Researcher: The target is a bacterial ABM domain-containing protein: MYTRNVRIKLRANSAPEFSRILAEEIIPLLRKQVGFQDEITLVAAKRNEAIAISFWDNQVNADAYNHVAYLDVLRALSKVVESMPIVETFELVDSTFHEIAASAA

The starting nanobody, numbered sequentially like the target, is: EVQLVESGGGLVQPGGSLRLSCAASGRTYSIEIAGWFRQAPGKGRELVASIRWSDGYTYYPDSVEGRFTISRDNAKRMVYLQMNSLRAEDTAVYYCAAQYKVSSHRSEEYWGQGTQVTVSS

Computed backbone of the complex, before any changes:
């Protein structure tokens, strides 16, 4: 299993709007992507930061998302970000979430 | 070390045009995405154009779509922003930014110093 860790610098006071865009536009788009497993999104509102972690069955499907659909995500976020989100990828080694841990085997 | 240097800012009348340039120098890592942000006085920074380096796919917010065009020259490692039909609300400092792939699993972001664009009659 493969993760995309996206670090986001938010514009001041944009965390509520970011959360709305995430729930209404981004999560529905992610659920349609081949190989998408889950999403964990963390917000540090006082620091205007967010970390979005998406889980993918394999690297090929995560890379296809990056090539095709991720720019639509950037468009949705354009009004709430101060910089381009920074993407880092990892192989999933272990997780205590039931569905994620079962997929890693 | 990667460096981005903008040029082409200045004073222009409403309805006028400017072309911003951004020269990338330093390490030869692959550029993944390049873009332009702007920051008006008292406002947060906002994205105004981006381009994916590999295939040239572009994005613009509604506020500038049809008026601004981002392009790149891979051989010269240049990013351009053509700004047409400029309005007073386009007055801002414009920043070039680029995201480089520094390893198979990590990207890093670099910024220019900014160039002032002023649209005034």

Modeller: All structures and outcomes here come from computational prediction, not from an assay.

Researcher: The first step changes the binder by R52P/S107F. What happens?

Modeller: It ranks worse, and the starting design stays the current lead. R52 hydrogen-bonds to the backbone of target H67 and rests against target L71, while S107 pairs backbone to backbone with target V87. The variant has no reliable pose, so its contacts are unknown and neither substitution can be singled out.

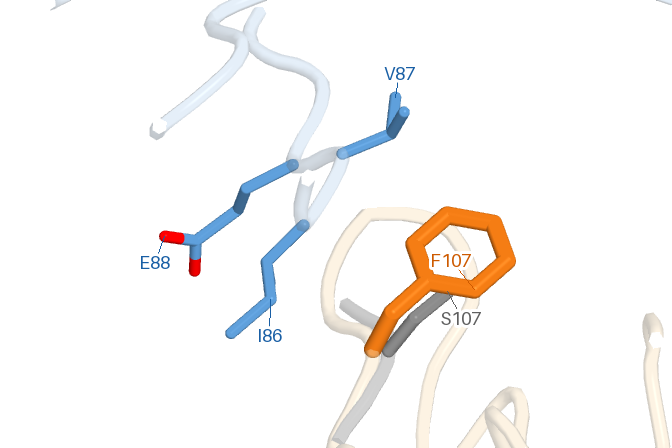
S107F laid onto the earlier design's pose near target I86, V87 and E88, with the old side chain gray, the new one orange and target residues blue. Throughout, dashed lines are the polar contacts of just the one model drawn; the text counts only contacts that most of the models share.

Researcher: What about S104P, in CDR3?

Modeller: Predicted binding is essentially unchanged, so serine stays. Both residues only graze target T89, which may explain the tolerance.

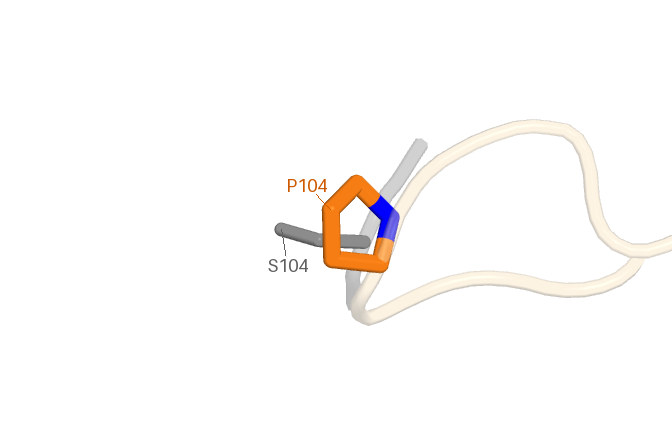
S104P, with no target residue close enough to be drawn.

Researcher: And Y59M, in CDR2?

Modeller: Predicted binding is improved, making this the current lead. Tyrosine lies against target R75 and S78, hydrogen-bonding to the latter. Methionine gives up that bond and settles against target L74 and R75. Binder Y60 gains a backbone hydrogen bond to R75, and binder D62 a salt bridge with it. The flexible, nonpolar chain plausibly lets this region sit better along the target helix.

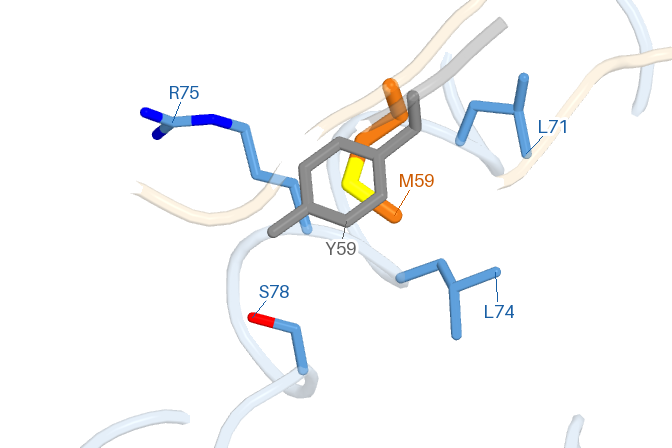
Y59M beside target L71, L74, R75 and S78.

Researcher: How does I33L/R52K fare?

Modeller: The pair ranks better and is carried forward. In CDR1, I33 touches target Y70, L71 and M84, whereas leucine keeps only M84. K52 retains arginine's hydrogen bond to the backbone of target H67 but loses the packing there. These thinner contacts do not explain the gain, and the credit cannot be divided.

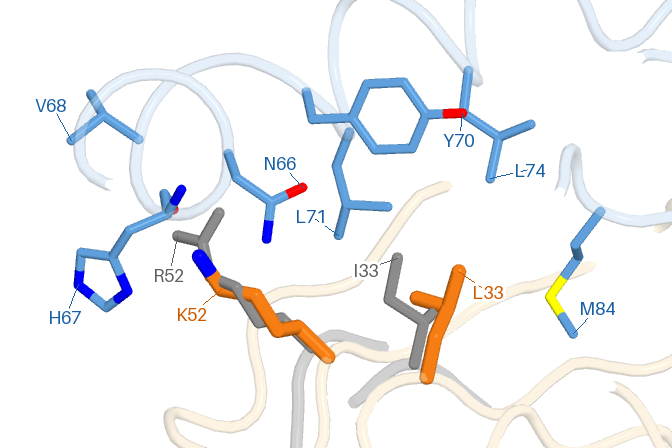
I33L/R52K with target H67, Y70, L71 and M84.

Researcher: What does Q99M do in CDR3?

Modeller: Its predicted effect is negative, so glutamine stays. Q99 hydrogen-bonds to the backbone of target M84 and P85. Methionine lies against target M84 and I86 but cannot replace those bonds, suggesting that this exposed backbone needs a polar partner.

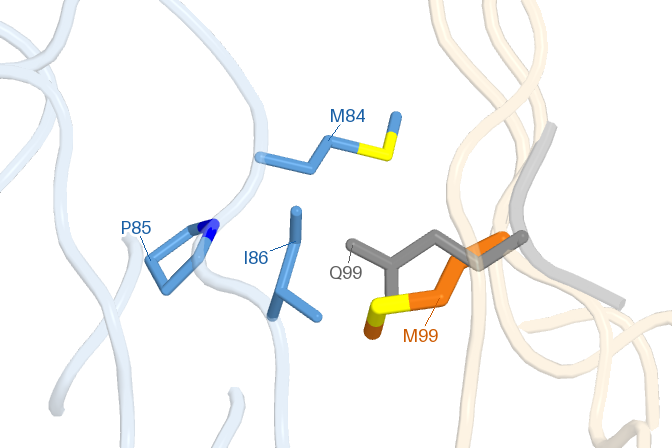
Q99M beside target M84, P85 and I86.

Researcher: Back in CDR2, what about Y57K?

Modeller: That is computed to be favorable and joins the current lead. Tyrosine rests on target L71, while lysine only brushes target H67 and L71. Binder H105 also regains a hydrogen bond to target T89. The local contacts offer no clear reason for the gain, but an aromatic ring seems unnecessary here.

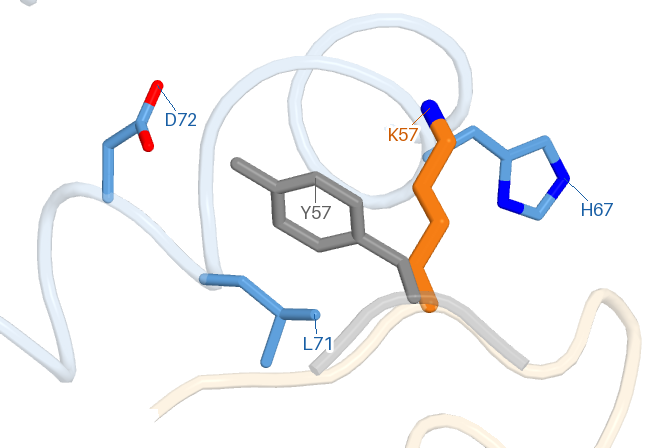
Y57K near target H67, L71 and D72.

Researcher: Next is K52L/S104L/E109Q.

Modeller: Predicted binding is improved, and all three are kept. In the preceding lead, K52 hydrogen-bonds to the backbone of target N66; leucine instead nestles against the rings of target H67 and Y70. Binder E32 and L33 also gain contact with Y70, and binder D55 hydrogen-bonds to H67. L104, like serine, hardly reaches target T89. Q109 preserves glutamate's contacts with target M84, including the hydrogen bond to its backbone, and adds packing against target I86. Closer packing around Y70 and removal of a charge beside nonpolar residues could both help, but no substitution is isolated.

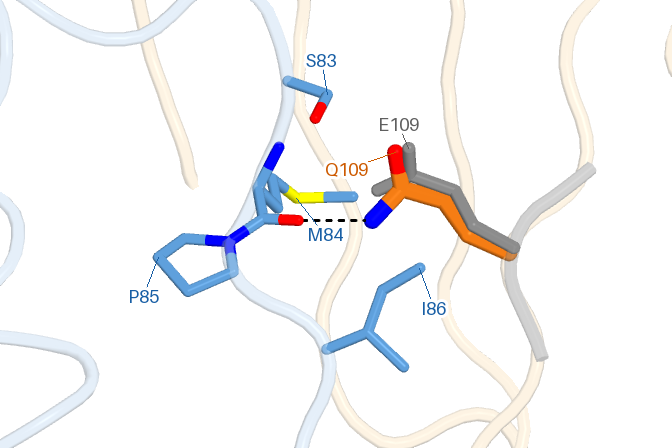
E109Q beside target S83, M84, P85 and I86.

Researcher: How does R106F compare?

Modeller: It ranks worse and is dropped. Arginine forms a salt bridge with target E88; phenylalanine can only lie against that acidic side chain. The lost charge pairing is a likely cause, though binder E32, L52 and D55 also lose contacts around target H67 and Y70.

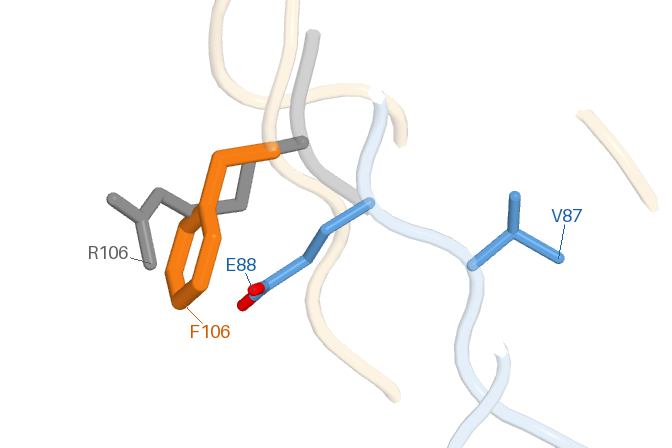
R106F beside target V87 and E88.

Researcher: And H105A/S107M?

Modeller: Predicted binding is reduced, so neither is kept. H105 hydrogen-bonds to target Y2 and T89 and pairs with the T89 backbone, while S107 pairs with the backbone of target V87. Both replacements make only glancing contact. CDR3 appears to loosen from the target strand, although either substitution could be responsible.

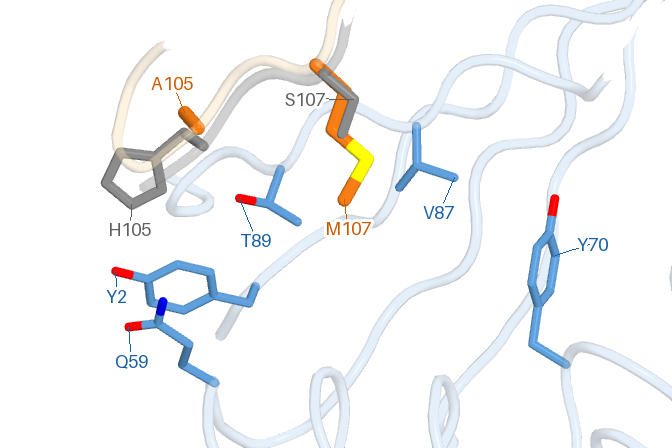
H105A/S107M with target Y2, V87 and T89.

Researcher: What comes of E32Q/D55F/S107D?

Modeller: The combination is computed to be unfavorable and is set aside. E32 hydrogen-bonds to and lies against target Y70, but glutamine makes no consistent contact. D55 hydrogen-bonds to target H67, which phenylalanine scarcely touches. D107 keeps the backbone bond to target V87. Binder L33, L52 and Q99 also lose their Y70 contacts, so a weaker hold on the helix is a plausible cause, though the added charge at 107 may matter too.

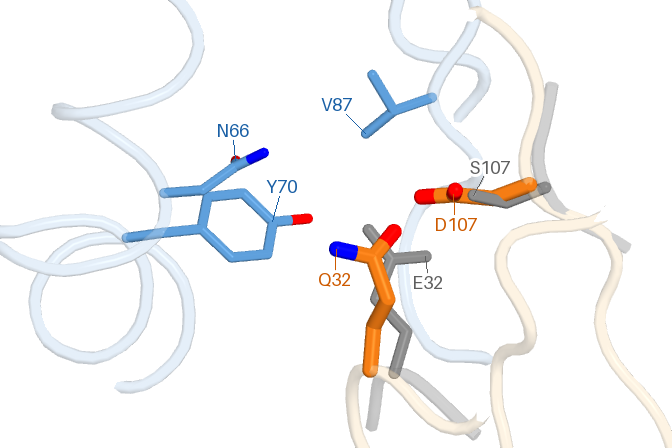
E32Q and S107D with target N66, Y70 and V87.

Researcher: What about A98M/H105V?

Modeller: This variant ranks worse, and the current lead stands. Position 98 only skims target M84 with either residue. Valine preserves the backbone pairing with target T89 but loses histidine's side-chain hydrogen bonds to target Y2 and T89. That hints that the histidine itself matters, but the extra bulk at 98 could also contribute.

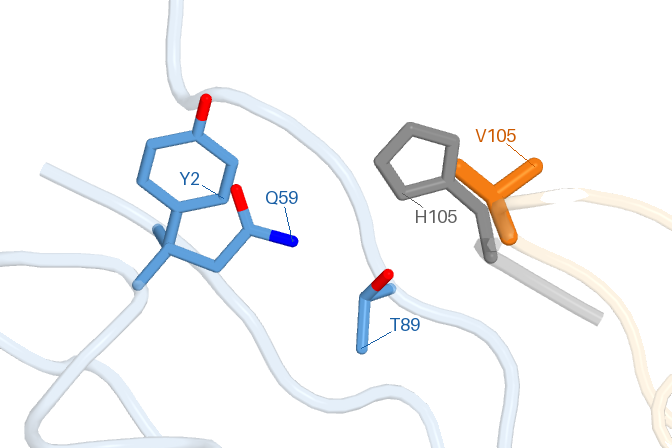
H105V near target Y2, Q59 and T89.

Researcher: What does G35I do?

Modeller: Predicted binding is greatly reduced, so glycine stays. Glycine hardly contacts target M84, whereas isoleucine presses against it. Meanwhile, binder E32 and L33 lose target Y70, and binder F37 loses target E82. A side chain this large probably crowds M84 and displaces the surrounding interface.

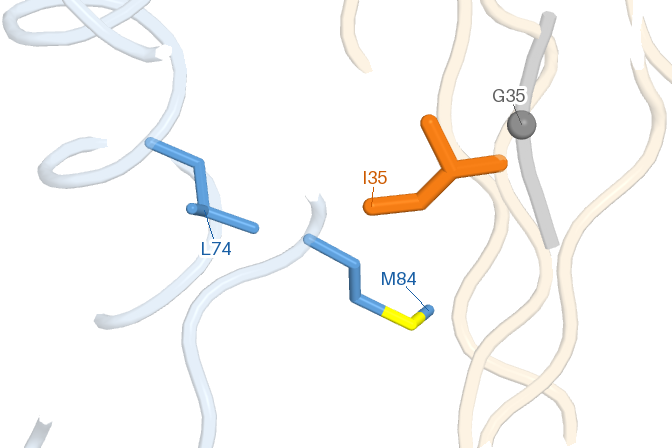
G35I beside target L74 and M84.

Researcher: How about D55G/M59Y?

Modeller: The predicted effect is negative, and both are discarded. Glycine loses aspartate's hydrogen bond to target H67. Tyrosine recovers its contacts with target S78 but gives up methionine's packing against target L74. This agrees with the earlier preference for M59, leaving the cost of D55G uncertain.

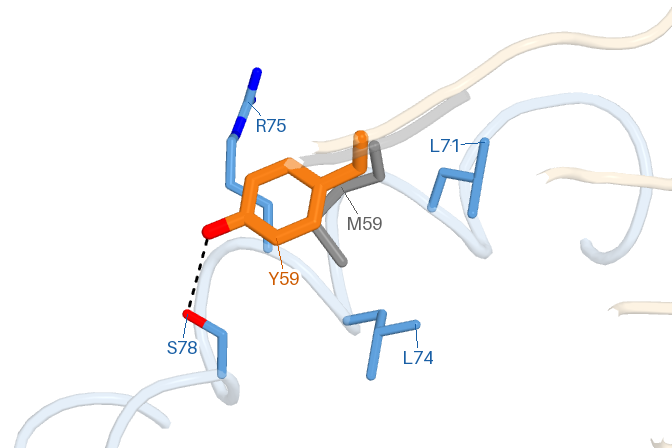
M59Y beside target L71, L74, R75 and S78.

Researcher: And A97Y?

Modeller: It ranks far worse, so alanine remains. Alanine just grazes target M84. Tyrosine packs against it, but binder E32 and L33 lose target Y70, and binder L47 loses target L74. As with G35I, the added bulk likely disturbs more than it contributes.

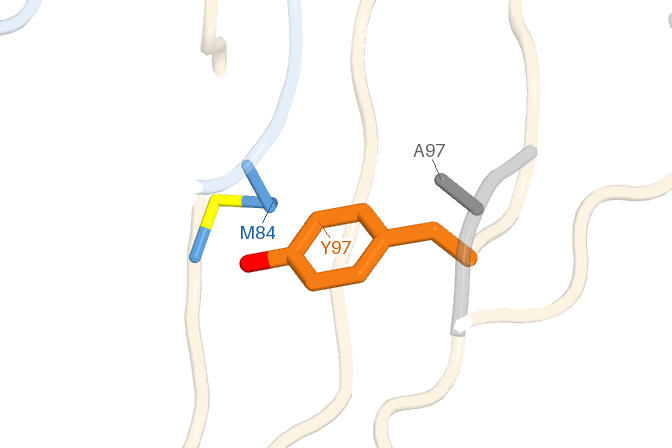
A97Y beside target M84.

Researcher: What happens with G35T/S107K?

Modeller: The predicted effect is roughly neutral, and the current lead is retained. Threonine adds packing against target M84, while binder F37 loses it. K107 lies against target V87 without serine's backbone bond. Either both substitutions are tolerated or their effects offset each other.

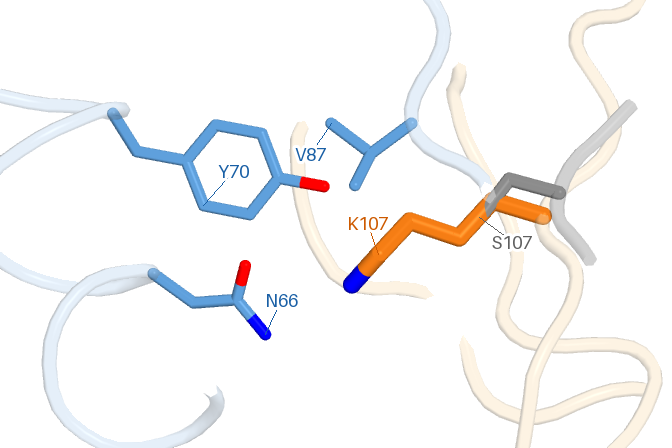
S107K near target N66, Y70 and V87.

Researcher: How does L33V/Q99E do?

Modeller: Predicted binding is reduced, so the pair is left out. Valine touches target Y70 and M84, as leucine does. E99 keeps glutamine's hydrogen bond to Y70 and gains contact with M84, but loses the bond to the backbone of target P85. A charged carboxylate cannot donate to a backbone carbonyl, which fits the Q99M result. Binder E32 and L52 also lose packing on the helix, and the shorter valine may share responsibility.

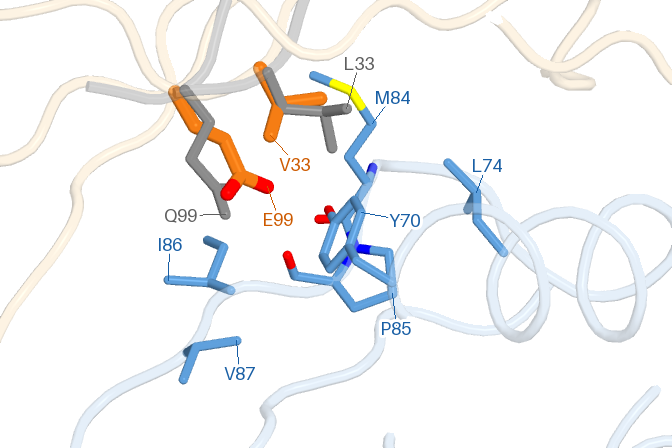
L33V/Q99E with target Y70, M84 and P85.

Researcher: And S50N/L52V?

Modeller: It ranks about the same and is not adopted. S50 lightly touches target Y70 and L74, while asparagine hydrogen-bonds to the Y70 backbone. Valine trades leucine's contacts with target H67 and Y70 for target L71, and binder E32 loses its packing against Y70. The gains and losses may simply balance.

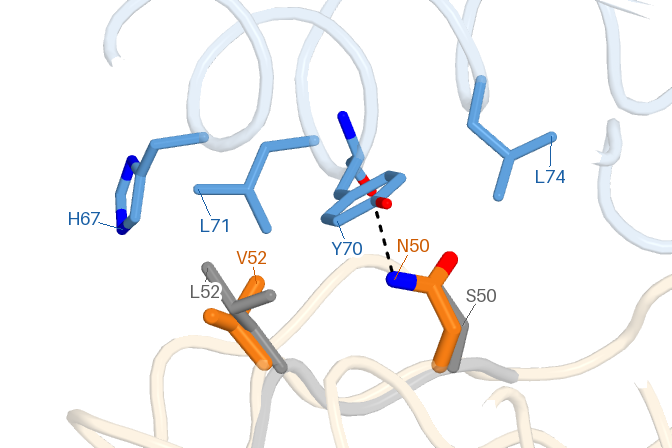
S50N/L52V with target H67, Y70, L71 and L74.

Researcher: What about L33K?

Modeller: Lysine is computed to be unfavorable, so leucine stays. Both reach target Y70 and M84, but lysine brings a charge into this largely nonpolar spot, which probably carries a cost. Binder E32, L52 and K57 also lose packing contacts with the helix.

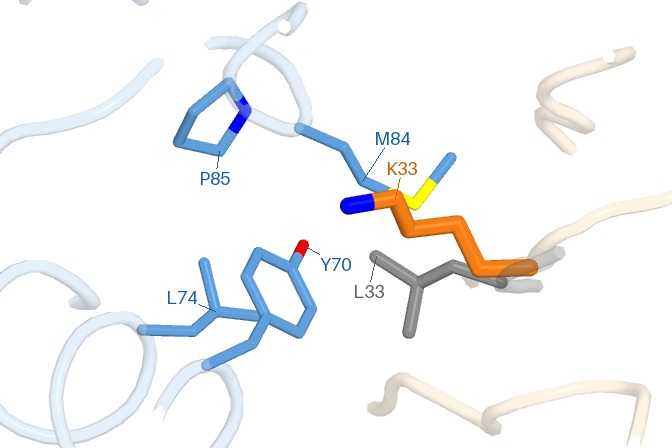
L33K beside target Y70, L74, M84 and P85.

Researcher: And G35A?

Modeller: Predicted binding is about unchanged, and glycine is retained. Alanine adds the packing against target M84 that glycine lacks, and binder Q99 gains it too, without evident benefit. Alongside the threonine and isoleucine variants, this suggests room for a small side chain only.

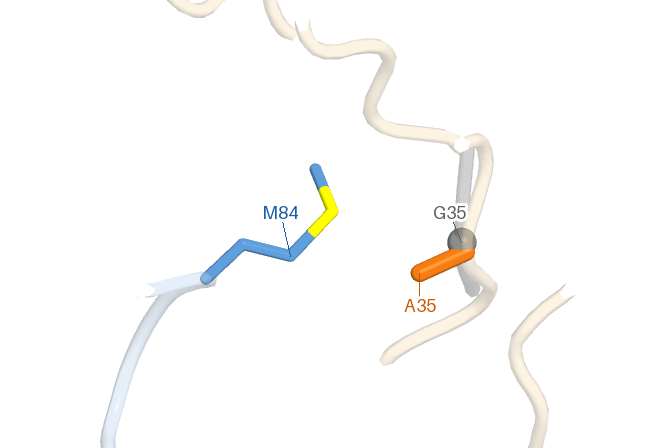
G35A beside target M84.

Researcher: Which design is best overall?

Modeller: The one carrying I33L/R52L/Y57K/Y59M/S104L/E109Q, which ranks far better than the start and has a confidently predicted interface: EVQLVESGGGLVQPGGSLRLSCAASGRTYSIELAGWFRQAPGKGRELVASILWSDGKTMYPDSVEGRFTISRDNAKRMVYLQMNSLRAEDTAVYYCAAQYKVSLHRSEQYWGQGTQVTVSS

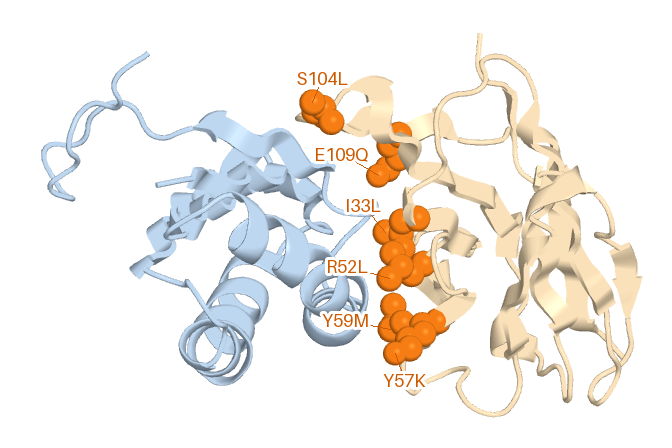
The whole final complex, with the target pale blue, the binder pale orange and side chains that differ from the start as orange spheres.

Researcher: So what does this target want from a binder?

Modeller: Along the target helix from H67 to S78, the predictions favor nonpolar, nonaromatic side chains: binder L33 and L52 against target Y70, and M59 against target L74 and R75. Lysine is preferred to tyrosine at binder 57. Acidic residues surround this patch, with binder E32 and D55 hydrogen-bonding to target Y70 and H67, and D62 and E65 pairing with target R75. Their individual contributions are not isolated.

Along the target's M84 to T89 stretch, the predictions favor polar partners. Binder Q99 and Q109 bond to exposed backbone, H105 to target Y2 and T89, and R106 forms a salt bridge with target E88. Binder 105 and 107 also pair with the strand's backbone, while framework F37 and W111 rest against the target loop around S83. Binder 104 appears permissive.

The predictions argue against bulky residues at binder 35 and 97 beside target M84, lysine at 33, and nonpolar replacements for Q99 or R106. They favor small residues around M84, where extra packing alone brings no predicted gain.